User: The target is a DUF5004 domain-containing protein from Flavobacteriales.

Target sequence: MNIAKHITLASMALLVLGGWMGCKPELQGELGEPFNKLEGMIGVWEMGSFSQTDLQSPLTEVRDLSEVYIDGMVTPLQIILNEDFTYSVSIEKGRNYFGDGGRWSLDDEERPTFLILATENADGMPLDTLQYNLGAVVRPHDNLLDIVYDRPCDGSPVLAYTFSFNRQ

Starting minibinder: PTQQERIQALLQQIKELHERFGERLMQLARDAGDDWENFDRLWDREMEEYIRELRALQRQIAAVRQ

Computed backbone of the complex, before any changes:
Amino acid sequence: MNIAKHITLASMALLVLGGWMGCKPELQGELGEPFNKLEGMIGVWEMGSFSQTDLQSPLTEVRDLSEVYIDGMVTPLQIILNEDFTYSVSIEKGRNYFGDGGRWSLDDEERPTFLILATENADGMPLDTLQYNLGAVVRPHDNLLDIVYDRPCDGSPVLAYTFSFNRQ
Amino acid sequence: PTQQERIQALLQQIKELHERFGERLMQLARDAGDDWENFDRLWDREMEEYIRELRALQRQIAAVRQ
Repeated sequence: MNIAKHITLASMALLVLGGWMGCKPELQGELGEPFNKLEGMIGVWEMGSFSQTDLQSPLTEVRDLSEVYIDGMVTPLQIILNEDFTYSVSIEKGRNYFGDGGRWSLDDEERPTFLILATENADGMPLDTLQYNLGAVVRPHDNLLDIVYDRPCDGSPVLAYTFSFNRQ
Repeated sequence: PTQQERIQALLQQIKELHERFGERLMQLARDAGDDWENFDRLWDREMEEYIRELRALQRQIAAVRQ
């Protein structure tokens, strides 16, 4: 009688342990999701806003300057990031901080912090390399992309320009 | 006026400076037409003036705190 009760209690403990082990797939998920950020960057990105942050002010004020790039436009500024790692820019108004086109890449394919634009001339020859911060949240799968330019004065960043894009 | 009151007055001047600078930039953008090289040069000049004024106000705040 007492031996049967001990076997029953031990069996229930083993079922709890076995249930826990059986609920965790051992091979699932490790091979299915590399470099999702890179694929998420591909697309047509249209500017929804442009803002300026004062990095050296004791006030944390942001200026909305979207009018510079959006008001009166048929199409607001667009950056097109292609699957073959080429890029192009459509701009009707305002200063072009991105170049006319060339190649794009990320500093880190898993945890990117910078968008790298290798600008090219009409003949496909390299002109310049631009490196822009991607902001604090890099979630292109949410159809949002921020590109940040830290504008210097005397070698130190004083203004941050945030170009905020929506996927088309 | 107290130290805190002097600092708040200087912070209010920084806020007004930020607002004036923003108004000037938007006016430059409206006036640019298709002459973006001239706009960009004037923009850089306004930024330099803004930074000089901002730094002067920040030095005054630092002096009040000492």

Model: All structures and outcomes here are computed predictions, not measurements, and real binding may differ.

User: I'm curious whether tryptophan in place of His18, in the binder's first helix, is predicted to hold the target more firmly than the starting design.

Model: Yes, far more firmly in the prediction. Histidine hydrogen-bonds to the target's Asp54 and rests against Arg63. Tryptophan gives up that bond but keeps a backbone hydrogen bond to Arg63 and lies across target residues Gln52, Asp54, Glu61, Val62 and Arg63. Its larger ring probably covers these strands better. This variant becomes the reference.

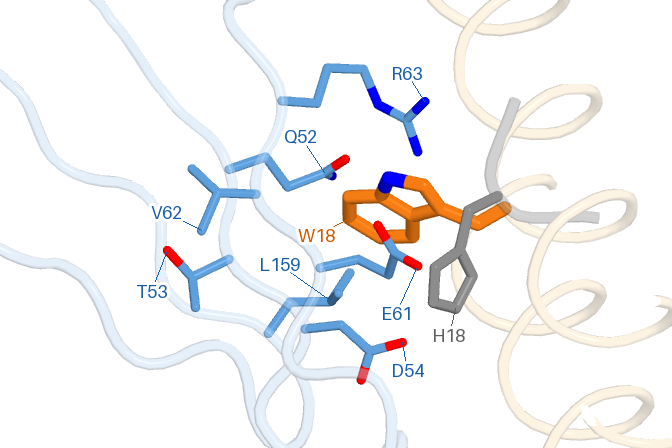
Tryptophan (orange) in place of His18 (gray), with target residues in blue, including Gln52, Asp54 and Arg63. The close-ups each come from a single predicted structure, whose polar contacts are dashed; some don't hold up in repeat predictions, and the text doesn't count them.

User: With asparagine in place of Gln58, in the second helix, is the predicted binding stronger or weaker?

Model: Stronger. Both amides hydrogen-bond to the backbone of the target's Gln56, and the binder's Arg55 now bonds to Gln56 too. The shorter side chain may let this target loop settle closer. The reference takes on Asn58.

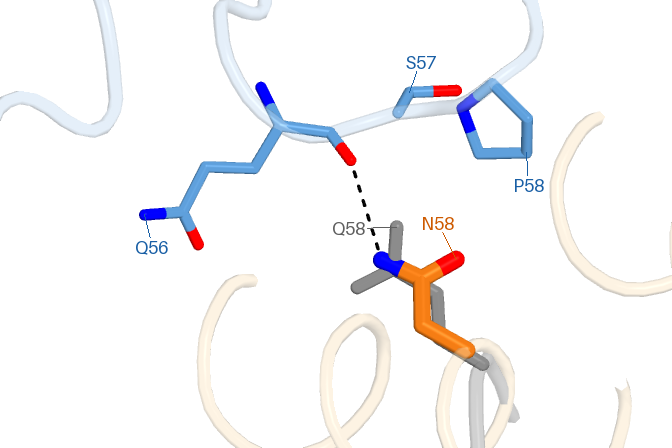
Asparagine in place of Gln58, beside target Gln56, Ser57 and Pro58.

User: For phenylalanine in place of Trp43, in the second helix, which way does modelled binding move?

Model: Downward. Tryptophan contacts the target's Phe50, Leu65 and Val68 and hydrogen-bonds to Tyr161. Phenylalanine only leans on Tyr161. A smaller ring with no hydrogen-bond donor seems a poorer match for this hydrophobic patch, so Trp43 stays.

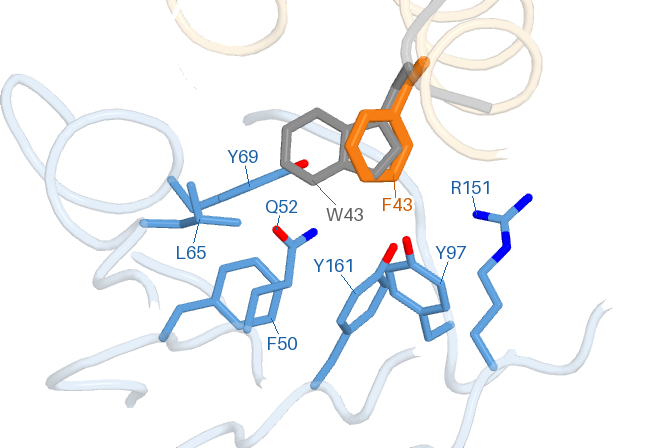
Phenylalanine in place of Trp43, near target Phe50, Leu65 and Tyr161.

User: I only have budget for predicted improvements. Does methionine in place of Ala29, in the first helix, qualify?

Model: It doesn't; expected binding goes down. Either residue touches the target's Val68, but with methionine the binder's Trp43 loses contact with target Leu65 and Val68. The added bulk probably disturbs the neighboring fit.

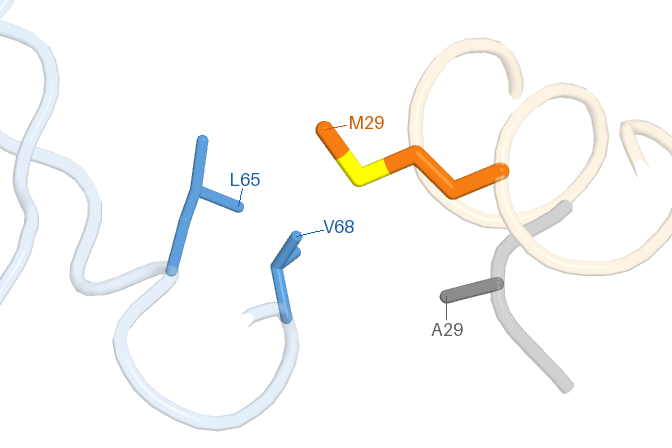
Methionine in place of Ala29, beside target Leu65 and Val68.

User: Would leucine in place of Arg55, in the second helix, give a firmer predicted hold than the reference?

Model: No, a far looser one. Arginine forms a salt bridge with the target's Asp154 and hydrogen-bonds to Gln56 and the Cys153 backbone. Leucine merely rests against Gln56 and Cys153. This reference appears to depend on those polar links, which a hydrocarbon side chain cannot make.

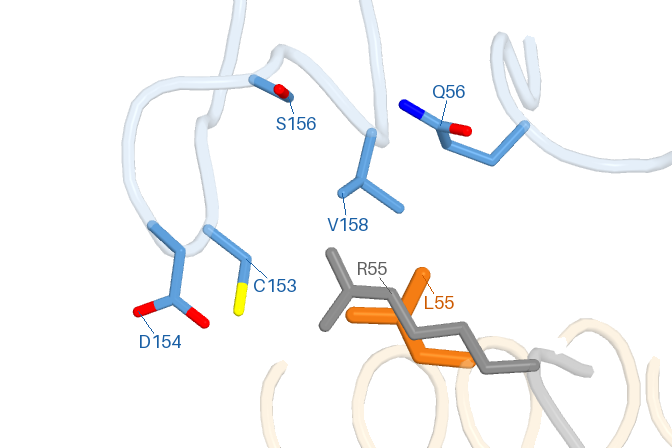
Leucine in place of Arg55, near target Gln56, Cys153 and Asp154.

User: Is the variant with isoleucine in place of Ala29 expected to be a stronger or weaker binder?

Model: Much weaker. Isoleucine keeps alanine's contact with the target's Val68, while the binder's Trp43 loses its own. As with methionine, space seems limited, and branching close to the backbone may be harder still to accommodate. Ala29 stays.

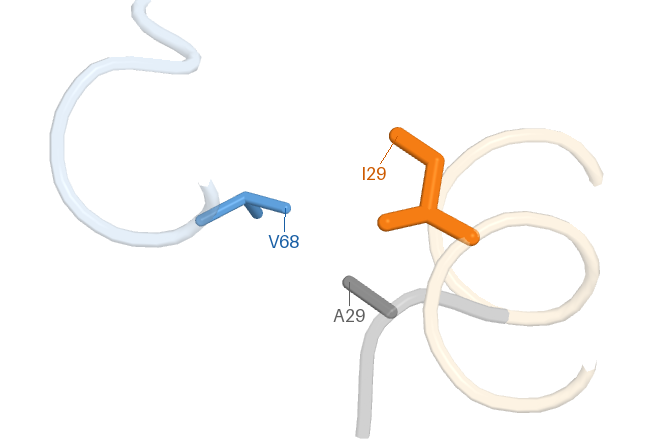
Isoleucine in place of Ala29, beside target Val68.

User: What direction does computed binding take with tyrosine in place of Arg55?

Model: Sharply downward. Tyrosine lies against the target's Gln56 but replaces neither arginine's hydrogen bonds nor its salt bridge to Asp154. Packing alone apparently cannot compensate in this reference, which keeps Arg55.

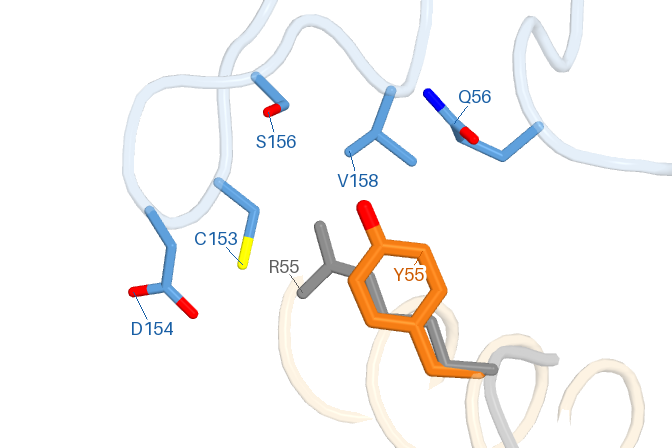
Tyrosine in place of Arg55, near target Gln56 and Asp154.

User: Does phenylalanine in place of Met26, in the first helix, earn a place in my budget?

Model: It doesn't; predicted binding is flat. Methionine touches the target's Glu67 and Val68, and phenylalanine also reaches Arg63 and Leu65. The contacts don't explain why the wider coverage brings no gain.

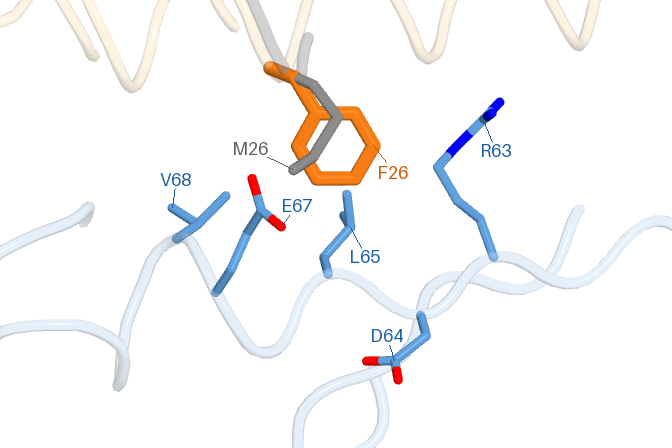
Phenylalanine in place of Met26, near target Arg63, Leu65, Glu67 and Val68.

User: I wonder whether isoleucine in place of Phe21, in the first helix, leaves the target more firmly bound in the prediction.

Model: No, far less firmly. Phenylalanine sits against the target's Gln52 and Leu159, whereas isoleucine makes no lasting target contact. The binder's Met26 also loses target Val68, and Arg55 its bond to target Gln56. Isoleucine is probably too short to reach the strands that the ring touches. Phe21 stays.

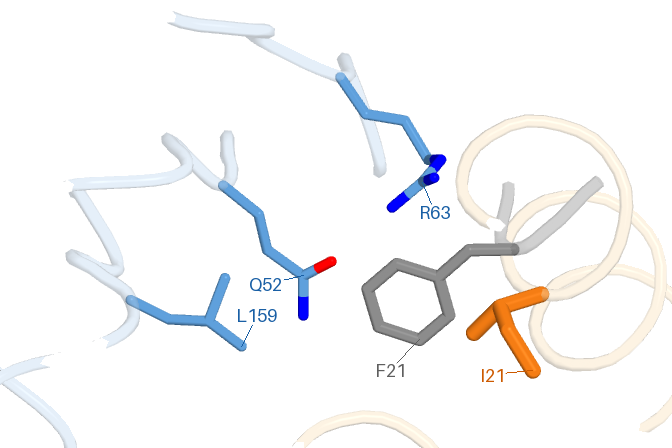
Isoleucine in place of Phe21, with target Gln52, Arg63 and Leu159.

User: Is predicted binding stronger or weaker with arginine in place of Lys15, in the first helix?

Model: Neither, about on par with the reference. Lysine grazes the target's Leu59 and Glu61, while arginine settles against Leu59. Keeping the same charge at a lightly engaged position probably changes little, and Lys15 remains.

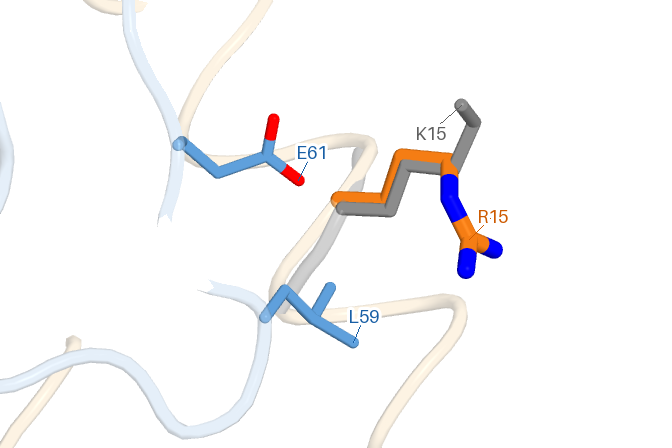
Arginine in place of Lys15, near target Leu59 and Glu61.

User: For tyrosine in place of Asn58, indicate the direction of any predicted change.

Model: Downward: modelled binding deteriorates greatly. Asparagine hydrogen-bonds to the backbone of the target's Gln56, whereas tyrosine leans on Gln56 and bonds to the Ser57 backbone instead. The binder's Ile14 also loses target Pro58 and Leu59, and binder Phe21 loses target Leu159. The bulky ring may shift this target loop and loosen the fit of the binder's first helix. Asn58 stays.

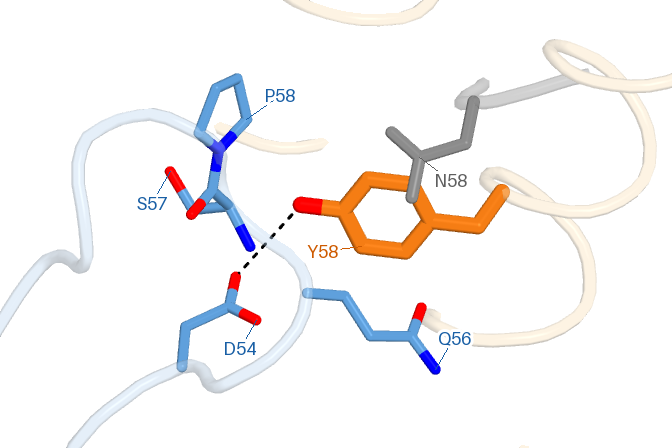
Tyrosine in place of Asn58, beside target Gln56, Ser57 and Pro58.

User: Does glutamate in place of Met47, in the second helix, qualify for my budget?

Model: It qualifies; modelled binding goes up. Methionine contacts the target's Arg151 and Leu159. Glutamate keeps both, forms salt bridges with Arg95 and Arg151, and hydrogen-bonds to Tyr161. Matching this positive patch seems to outweigh losses elsewhere, including the links from binder Arg55 to target Gln56 and the Asp154 side chain. Glu47 joins the reference.

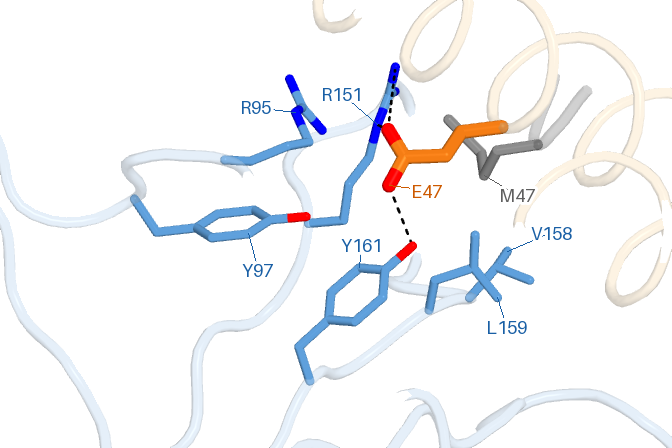
Glutamate in place of Met47, near target Arg95, Arg151 and Tyr161.

User: Is arginine in place of Glu47 expected to hold the target more firmly?

Model: No, far less firmly. Arginine retains only the contact with the target's Leu159, losing the salt bridges and the bond to Tyr161. Its positive charge is probably repelled by target Arg95 and Arg151.

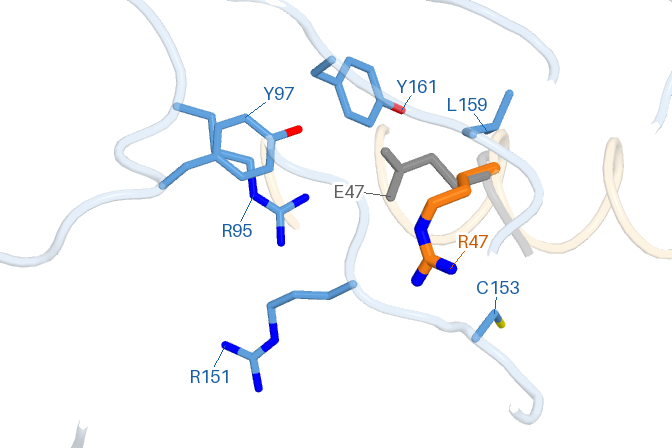
Arginine in place of Glu47, near target Arg95, Arg151 and Leu159.

User: Does aspartate in place of Glu19, in the first helix, make a stronger or weaker predicted binder?

Model: Neither, it is roughly level. Both acids only brush the target's Arg63, so their length probably matters little. The reference is unchanged.

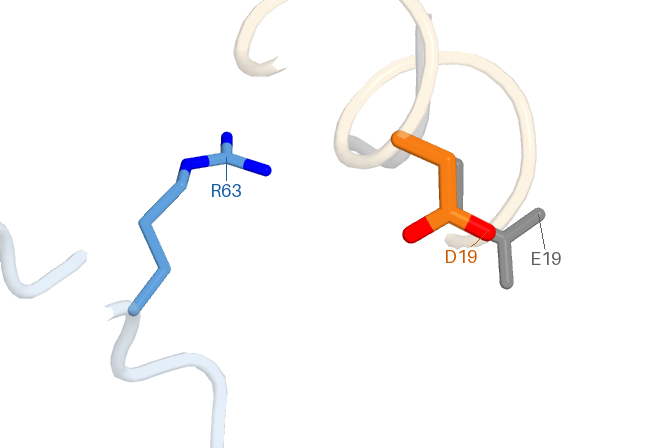
Aspartate in place of Glu19, near target Arg63.

User: Which way does modelled binding go with aspartate in place of Glu48, in the second helix?

Model: It shows no real change. Both form a salt bridge with the target's Arg151, whose flexible side chain can presumably meet either length. Glu48 stays.

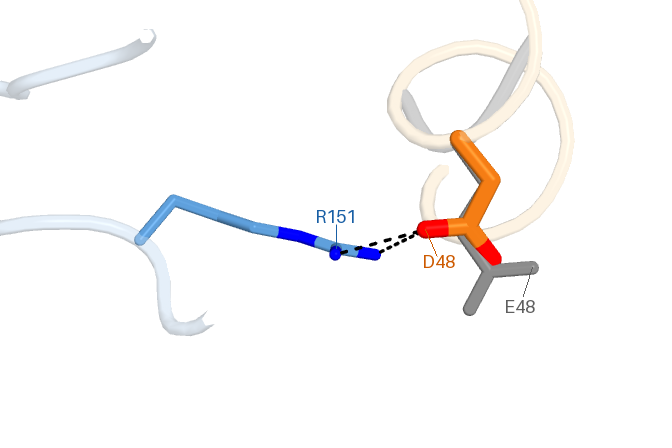
Aspartate in place of Glu48, beside target Arg151.

User: Is threonine in place of Arg55 worth budgeting for?

Model: It isn't; expected binding is flat, so Arg55 stays. Arginine here hydrogen-bonds to the backbone of the target's Asp154 and Ser156, while threonine has no persistent contact. The Asp154 salt bridge is already absent from this reference, which may make arginine easier to replace. Threonine is also smaller than leucine or tyrosine, and these variants cannot separate size from context.

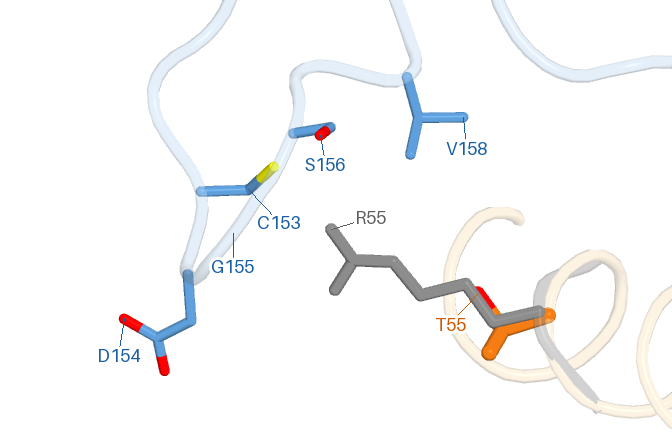
Threonine in place of Arg55, with target Asp154 and Ser156.

User: Does glutamine in place of Arg45, in the second helix, give a firmer predicted hold?

Model: No, about the same. Neither residue engages the target consistently, which probably explains the tolerance. Arg45 remains.

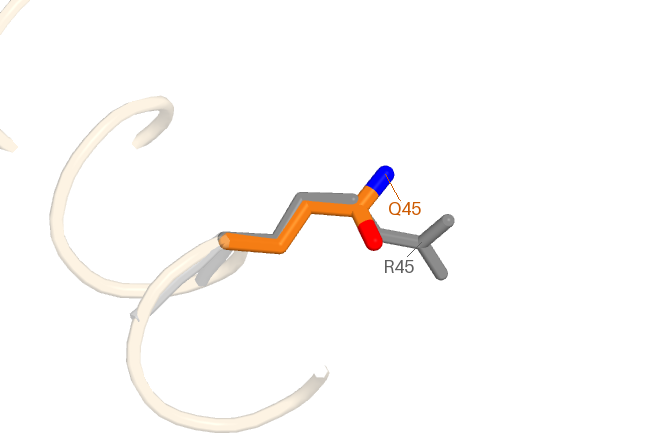
Glutamine in place of Arg45, with no target residue close enough to draw.

User: With serine in place of Leu54, in the second helix, is computed binding stronger or weaker?

Model: Neither, about on par with the reference. Leucine rests on the target's Gln56 and Ser57, while serine only skims target Asp54. The binder's Lys15 gains a salt bridge with target Glu61, which may help offset the lost packing. Leu54 stays.

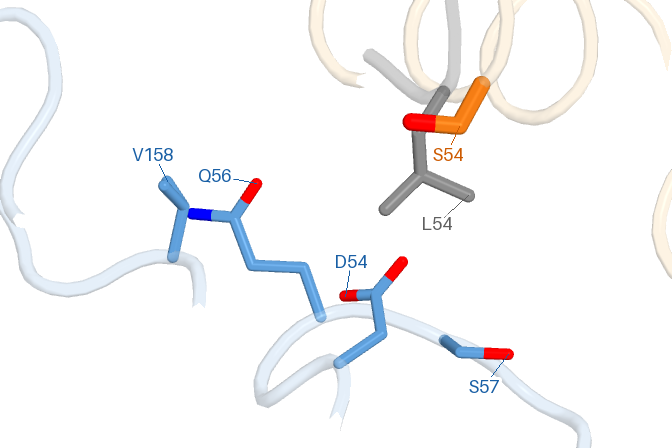
Serine in place of Leu54, near target Asp54, Gln56 and Ser57.

User: Which design ranks best overall?

Model: The reference carrying the Trp18, Glu47 and Asn58 substitutions. It is predicted to bind far better than the start, with a confidently modelled interface.

Final sequence: PTQQERIQALLQQIKELWERFGERLMQLARDAGDDWENFDRLWDREEEEYIRELRALNRQIAAVRQ

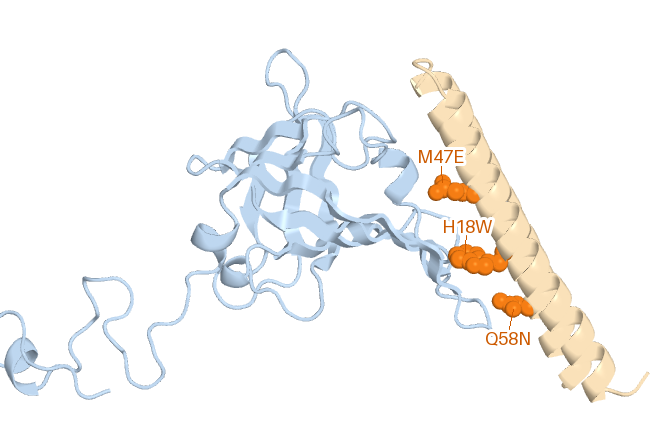
The whole final complex, with the target pale blue, the binder pale orange and the substituted side chains as orange spheres.

User: What does this target want from a binder?

Model: The predictions favor large aromatics on the binder: Trp18 across the target strands bearing Asp54 and Arg63, Phe21 against target Gln52 and Leu159, and Trp43 against target Leu65 and Val68, with a hydrogen bond to Tyr161. They also favor negative charge facing the target's Arg95 and Arg151, supplied by binder Glu47 alongside Asp40, Asp44 and Glu48. Binder position 29 does best with a small side chain, and position 58 with a short amide bonding to the target's Gln56 backbone.

They argue against bulk at binder positions 29 and 58, smaller side chains at 21 or 43, and positive charge at 47. Leucine and tyrosine are costly at 55 where arginine pairs with the target's Asp154. The substitutions at binder positions 15, 19, 26, 45, 48 and 54 leave predicted binding about the same, so added contact alone is no assurance of a gain.